Q: The target is a thioesterase from an Oceanospirillaceae bacterium: MISLEQLKKDYVDVIPVVVKWGEMDAFQHVNNTVYIRYIEDGRLGIFERLGMAEDLRATNKGPIFASITCDYLAPVTYPDTVWVASNIQQTSDKKITLEQVIYSEKLGKLAAKATSLCIYYDYQALRSCEITKNISQALDELNS

The starting design is a 65-residue minibinder: MLTREEIRELFDKHSARESYRIVLERAGLSDETIDDLLSKIDPNISAAALEGFASMVYFVIEESQ

Predicted structure:
């Protein structure tokens, strides 16, 4: 059984998200579409930590999202705090892969696992591009 | 300018792929560019994930202008 302490050791970024009453569906657990939104919160948080928004503003280059897969492992219910834990790697000149999990404080275990693929994109030229040197360096430093 | 709530409302009213197109057309993208972006996305993507993808592209373009 994984603990929150072990989660923080295994993942480079870990953030809390408070589960809201309005996120539950008629079956009295958090709707699966909301799990995707928790995953997005974690992704945006790690992008902010890497300075992606500032780099995008300077270069017009940043990620577009090509895919996400999500395995739903356990139902989340209000009240709860979930922790979105993220690992992120540059996997080619143009590609970034995220591996993320959702940990439920109340359940004491993983509620979901997700893998996301991002492709770097030039928002001015409107075509794919190489990851910028600043972001490649930030990724190397985060994973060193 | 669309808000995140207005984008969500579009995804509630229309199919996911139609909503993606509507959002990106509002950012000024051509149908050819939108088709190219969609070609890079997993065709089995969920509506919720596609909403997030559309929002990211929209707000990046709007912030760059």
């Amino acid at each position: 059984m994984i603990s929150l302490e072990q989660l923080k050791k295994d993942y480079v970024d870990v953030i809390p998200v408070v589960v809201k009453w309005g996120e539950m569906d008629a079956f009295q657990h958090v709707n699966n579409t909301v799990y995707i939104r928790y995953i997005e919160d974690g992704r945006l948080g790690i992008f902010e930590r890497l300075g992606m928004a500032e780099d995008l503003r300077a270069t017009n280059k940043g990620p577009i999202f090509a895919s996400i897969t999500c395995d739903y492992l356990a139902p989340v219910t209000y009240p709860d705090t979930v922790w979105v834990a993220s690992n992120i790697q540059q996997t080619s000149d143009k590609k970034i892969t995220l591996e993320q999990v959702i940990y439920s404080e109340k359940l004491g275990k993983l509620a979901a696992k997700a893998t996301s693929l991002c492709i770097y994109y030039d928002y001015q030229a409107l075509r794919s591009c190489e990851i910028t040197k600043n972001i490649s360096q930030a990724l190397d430093e985060l994973n060193s | 300018m669309l808000t995140r709530e207005e984008i969500r409302e579009l995804f509630d009213k229309h199919s996911a792929r139609e909503s993606y197109r509507i959002v990106l057309e509002r950012a000024g993208l051509s149908d050819e560019t939108i088709d190219d972006l969609l070609s890079k996305i997993d065709p089995n993507i969920s509506a919720a994930a596609l909403e997030g993808f559309a929002s990211m592209v929209y707000f990046v373009i709007e912030e760059s202008q």

Where do they meet?

A: The binder's third and fourth helices cover target strand residues I64, F65, Y121 and L126. Between those helices, binder D42 forms a backbone hydrogen bond with target A66, while binder E51 makes a salt bridge to R37 on a target helix. All structures and binding outcomes here are computed, not measured.

Q: Call the best design so far the template. How does the binder mutant E51V+F53Y compare with it?

A: It is predicted to bind more weakly. In helix 4, valine cannot keep the salt bridge to target R37, and tyrosine adds a hydroxyl to a ring lying against target F65 and S67. No reliable pose emerges to show which matters.

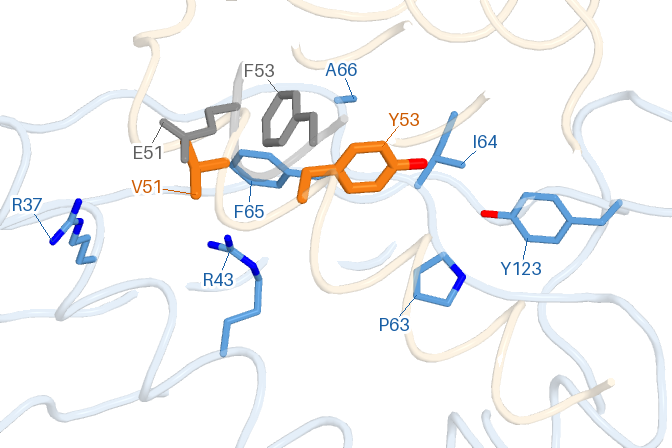
E51V+F53Y near target R37 and F65, with old side chains gray, new ones orange and target residues blue. In every panel, a dashed line is a polar contact in that particular model; some don't hold up in repeat predictions, and the text doesn't count them.

Q: Does G52R+V57M enhance affinity?

A: No, predicted affinity is diminished. In helix 4, G52 only grazes target E40, and V57 target I64 and Y123. Larger side chains may crowd these spots, but the mutant's placement is uncertain.

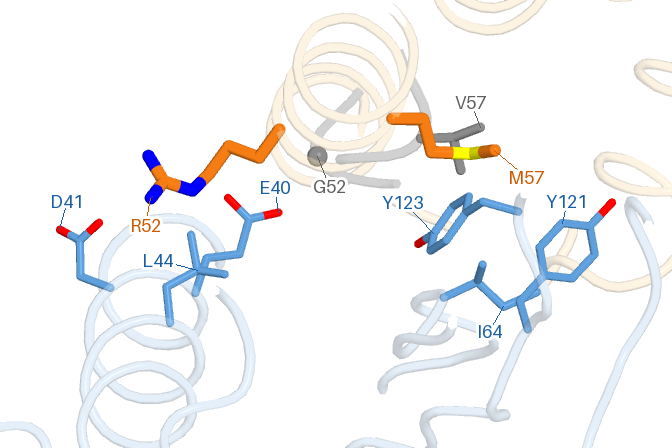
G52R+V57M near target E40, I64 and Y123.

Q: If built, would T33I+F53Y beat the template?

A: Probably not; it is expected to fall short. Binder T33, in helix 3, normally rests on target L126. Both mutants with F53Y lack a dependable pose, casting suspicion on the hydroxyl without isolating it.

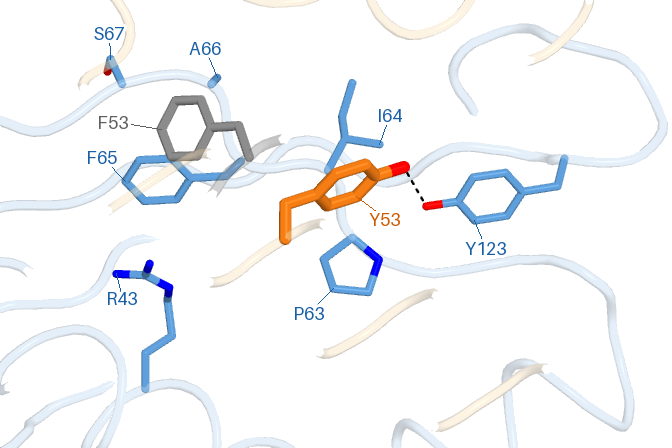
F53Y near target F65 and S67.

Q: How does I45V+I61V change affinity?

A: It probably lowers it, by the prediction. The binder's loop residue I45 lies against target S67, and I61 in helix 4 brushes target Y123. Trimming a carbon from each may loosen the packing, though the new contacts are unresolved.

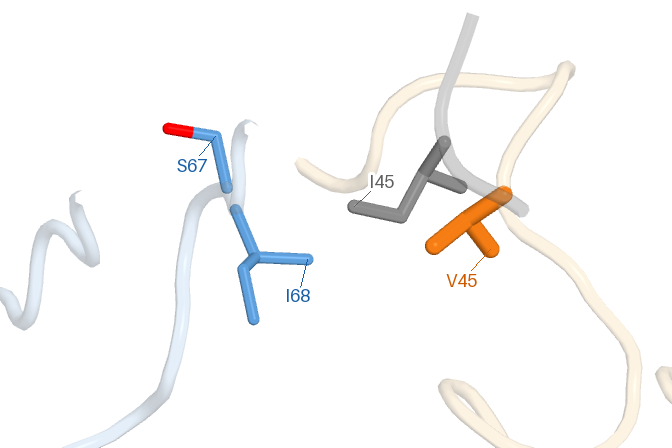
I45V beside target S67 and I68.

Q: Up, down or flat for M56D+S64A?

A: Sharply up in predicted binding, and this becomes the template. Both sit in helix 4. D56 keeps methionine's contact with target F65, adds F47 and forms a salt bridge with R43, despite the target's like-charged E40 nearby. Where serine hardly reaches target N60, A64 nestles against target A53, L56 and R57, with a backbone hydrogen bond to R57. Elsewhere, binder R4 gains a salt bridge to target D41. Charge pairing and alanine's preference for helices could both contribute.

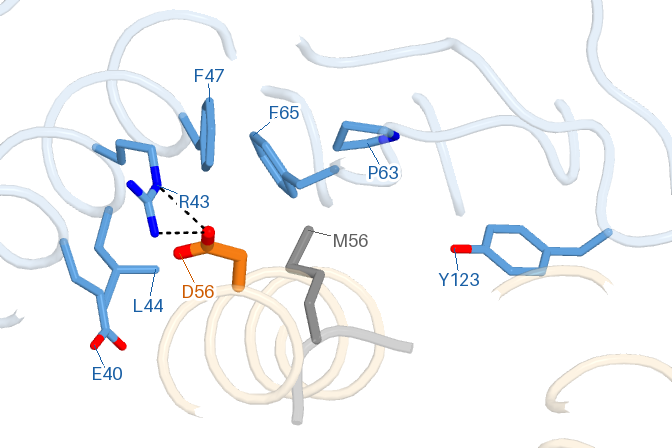
M56D among target E40, R43, F47 and F65.

Q: Is K40L+I61V better, worse or a tie?

A: Far worse, as modelled, with no trustworthy pose. In the template, K40 of helix 3 lies on target I64 and Y121, and I61 on target L56. Either substitution could disturb that packing.

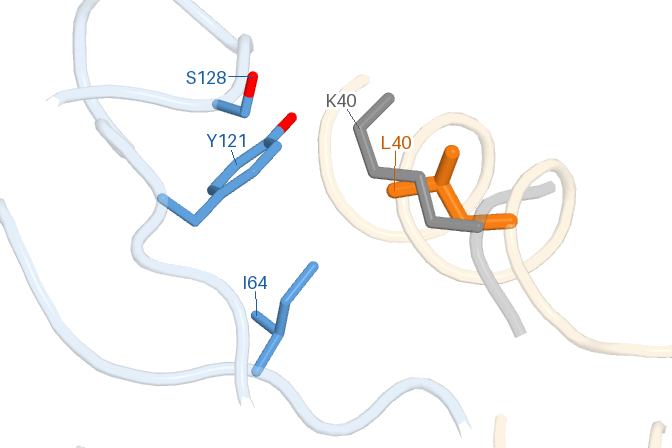
K40L, overlaid on the earlier design's pose, near target I64 and Y121.

Q: How does A49E+V60L bind compared with the template?

A: About equally in the prediction, so it is not kept. In helix 4, E49 packs against target I36 and I68, which alanine only skims. L60 retains target M52 and P63 and trades F47 for A53 and L56. Losses elsewhere, including binder I41 against target A66, may offset the gains.

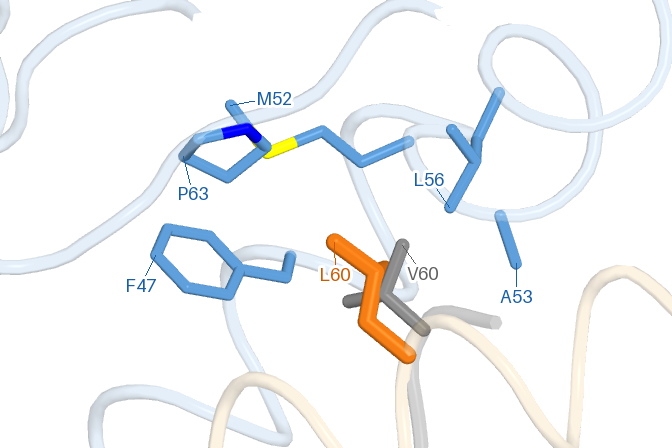
V60L among target M52, A53, L56 and P63.

Q: Does D42R+A49F show enhanced affinity?

A: No, computed affinity is greatly diminished, and the pose is uncertain. Arginine might unsettle the loop's backbone bond to target A66, or phenylalanine might be too bulky beside target I36 and I68.

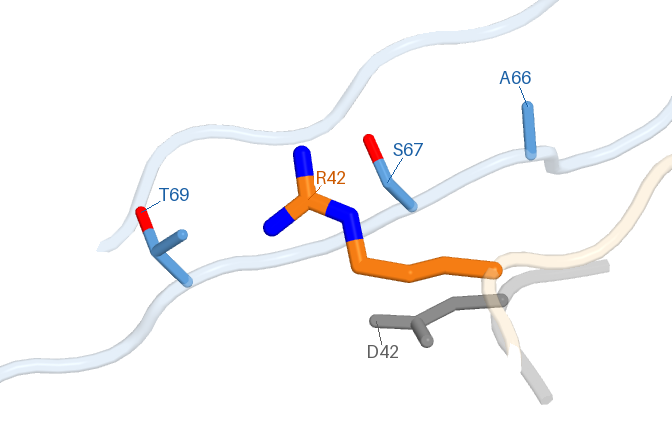
D42R near target A66 and S67.

Q: Would K40D+E51L outdo the template?

A: Probably not; it is predicted to fall far short. Aspartate puts a short, charged side chain by target I64 and Y121, and leucine forfeits the salt bridge to target R37. Both are plausible costs, though no clear pose supports either.

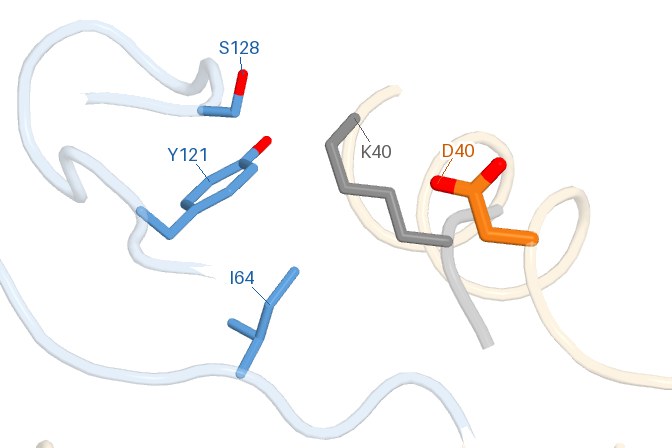
K40D near target I64 and Y121.

Q: What does D36S+V60L do to affinity?

A: It raises predicted affinity, giving a new template. In helix 3, S36 keeps aspartate's hydrogen bond and packing with target Y121 and adds a hydrogen bond to the backbone of target L126. L60 again reaches target A53 and L56. Since V60L only ties when paired with A49E, serine may be the difference, but neither substitution appears alone.

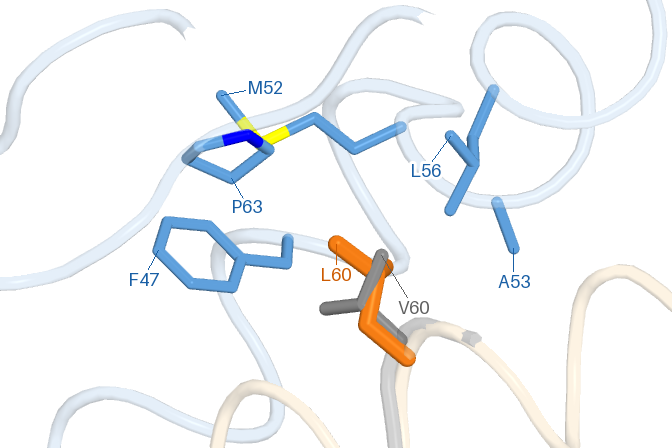
V60L beside target M52, A53 and L56.

Q: Does binding go up, down or stay flat with S55I+I61V?

A: Down, in the prediction. In helix 4, I55 presses on target E40, which serine scarcely meets, setting a nonpolar group against a charge. V61 retains target Y123, but binder D56 loses packing against target R43, which may contribute.

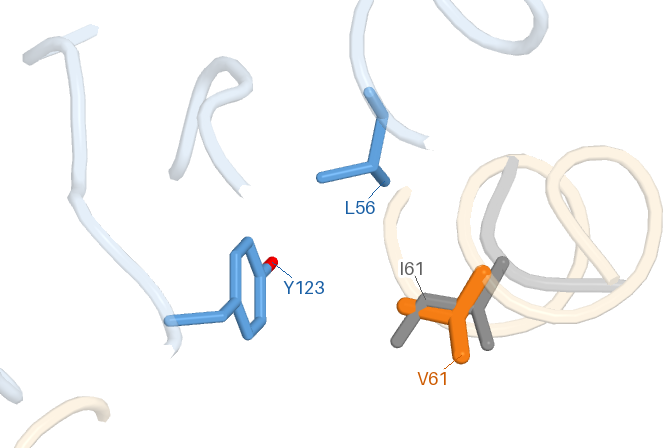
I61V near target L56 and Y123.

Q: How would you tag S36T+L37Y: better, worse or tie?

A: Worse, by a wide predicted margin, and without a credible pose. Threonine's extra methyl could disrupt serine's hydrogen bonds, while tyrosine may not fit where L37, also in helix 3, meets target I64 and Y121.

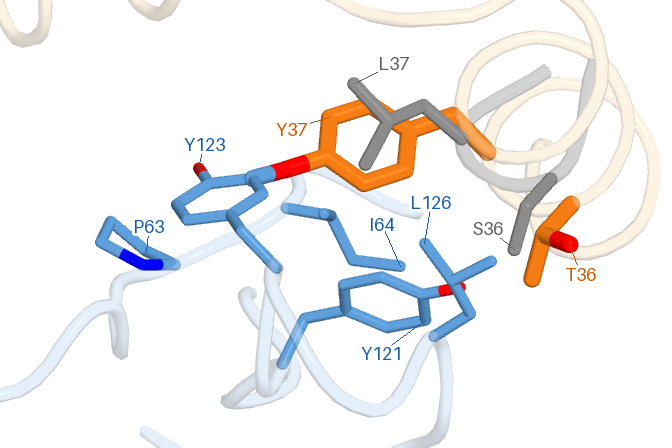
S36T+L37Y near target I64, Y121 and L126.

Q: Describe how R8Y+K40L binds relative to the template.

A: More tightly, as modelled, and both substitutions carry forward. In helix 1, Y8 keeps contact with target R37 while removing a positive charge beside it. L40 covers target I64 and Y121, whereas this template's lysine covers only I64. Less repulsion and better nonpolar packing may both help. K40L fares badly alongside I61V on an earlier template, so context seems to matter.

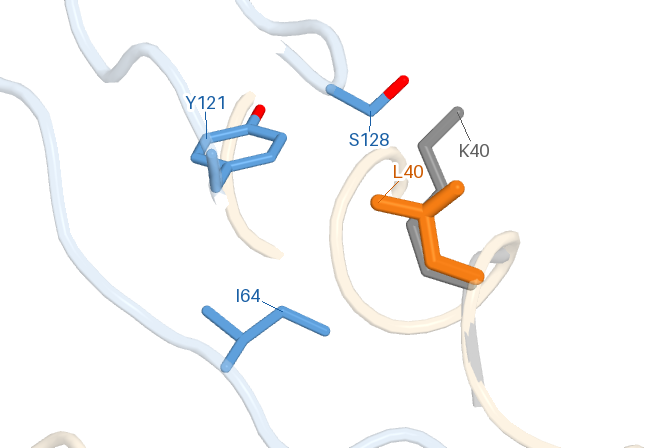
K40L beside target I64 and Y121.

Q: Is affinity enhanced by L37I+I61V?

A: No, it is predicted to diminish. I37 still meets target I64 and Y121, and V61 still meets target Y123. However, binder T33, A48 and D56 lose packing on target Y123, I36 and R43 respectively, suggesting a shift in how the binder sits.

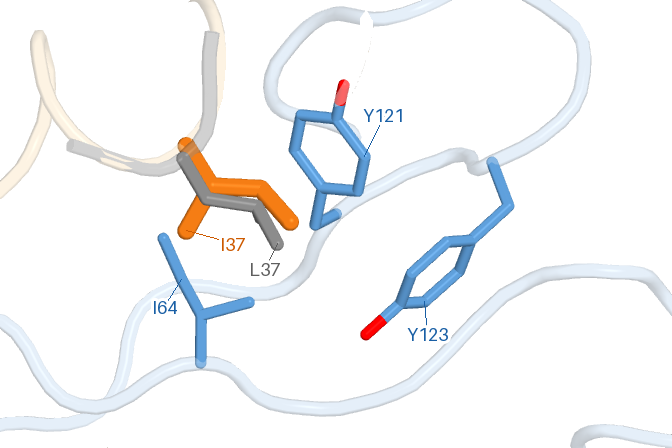
L37I near target I64, Y121 and Y123.

Q: Assuming S19G+L37I were built, would it beat the template?

A: Probably not; they are expected to be even, so the template stays. Position 19, in helix 2, has no lasting target contact either way. I37 keeps leucine's partners, and binder T33 picks up target Y121. This tolerance points toward I61V as the previous mutant's liability.

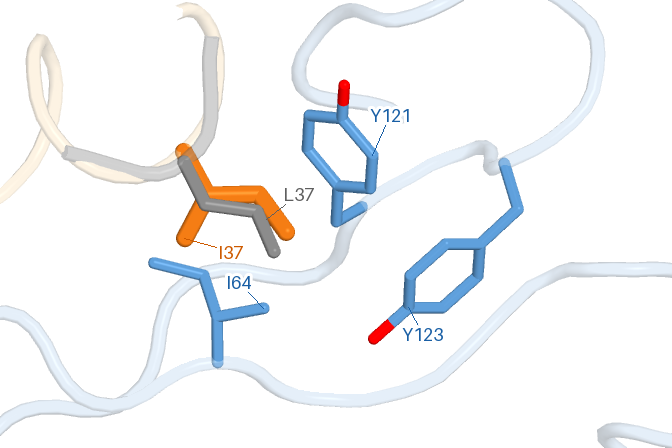
L37I beside target I64 and Y121.

Q: How does L37I+V57T change affinity?

A: It probably leaves predicted affinity unchanged, and the template stands. I37 holds the same contacts, but the more polar T57 only grazes target I64, where valine packs. Binder L40 also loses that target residue. The contacts do not explain why this costs so little.

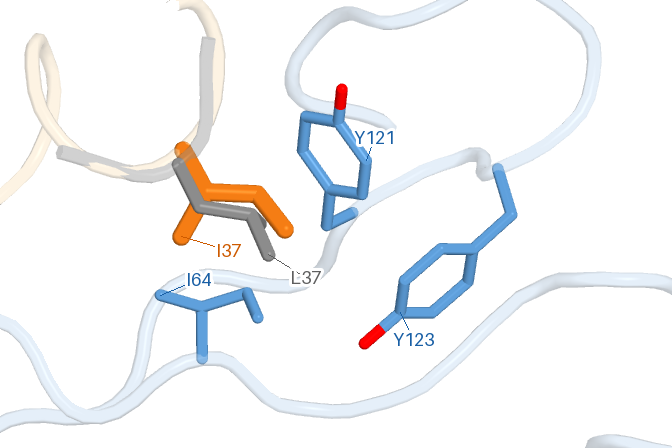
L37I with target I64, Y121 and Y123.

Q: Up, down or flat for Y8I+A64S?

A: Flat, as computed, so neither is kept. I8 still leans on target R37, suggesting that a ring is unnecessary. S64 loses the backbone hydrogen bond to target R57 but packs against it, along with target A53 and L56. Binder R4 gains a hydrogen bond to the backbone of target R37, perhaps compensating.

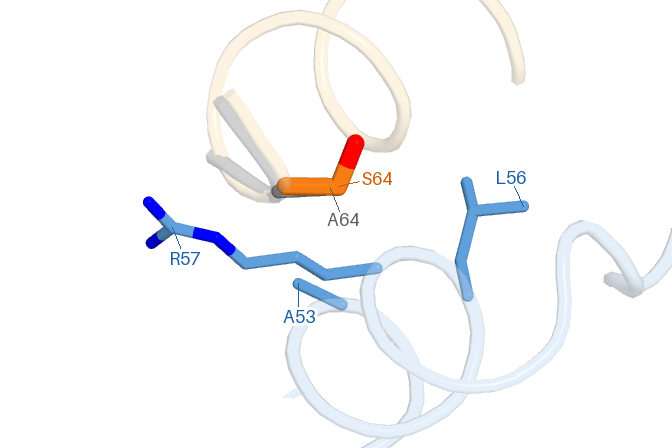
A64S near target A53, L56 and R57.

Q: Which design comes out best overall?

A: The one carrying R8Y+D36S+K40L+M56D+V60L+S64A, predicted to bind far better than the start, with a confidently modelled interface: MLTREEIYELFDKHSARESYRIVLERAGLSDETIDSLLSLIDPNISAAALEGFASDVYFLIEEAQ

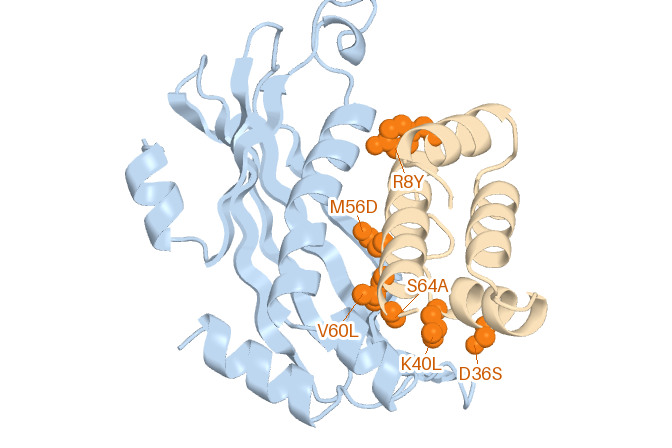
The final complex, with the target pale blue, the binder pale orange and side chains that differ from the start as orange spheres.

Q: What does this target want from a binder?

A: The predictions favor aliphatic side chains at binder positions 37 and 40 over target I64 and Y121, leucine at 60 against target M52, A53, L56 and P63, and a small residue at 64. Binder F53 covers the target strand from F65 to I68, while the backbone of binder D42 pairs with target A66.

Around that packing, they favor matched polar groups: serine at 36 for target Y121 and the L126 backbone, aspartate at 56 for target R43, and arginine at 4 for target D41. Target R37 suits glutamate at 51 and an uncharged neighbor at 8.

They disfavor mutants that remove binder E51, shorten I61, add a hydroxyl to F53, or put large residues at 37, 42, 49 or 52. Because the substitutions come in pairs, each single-position preference remains an inference.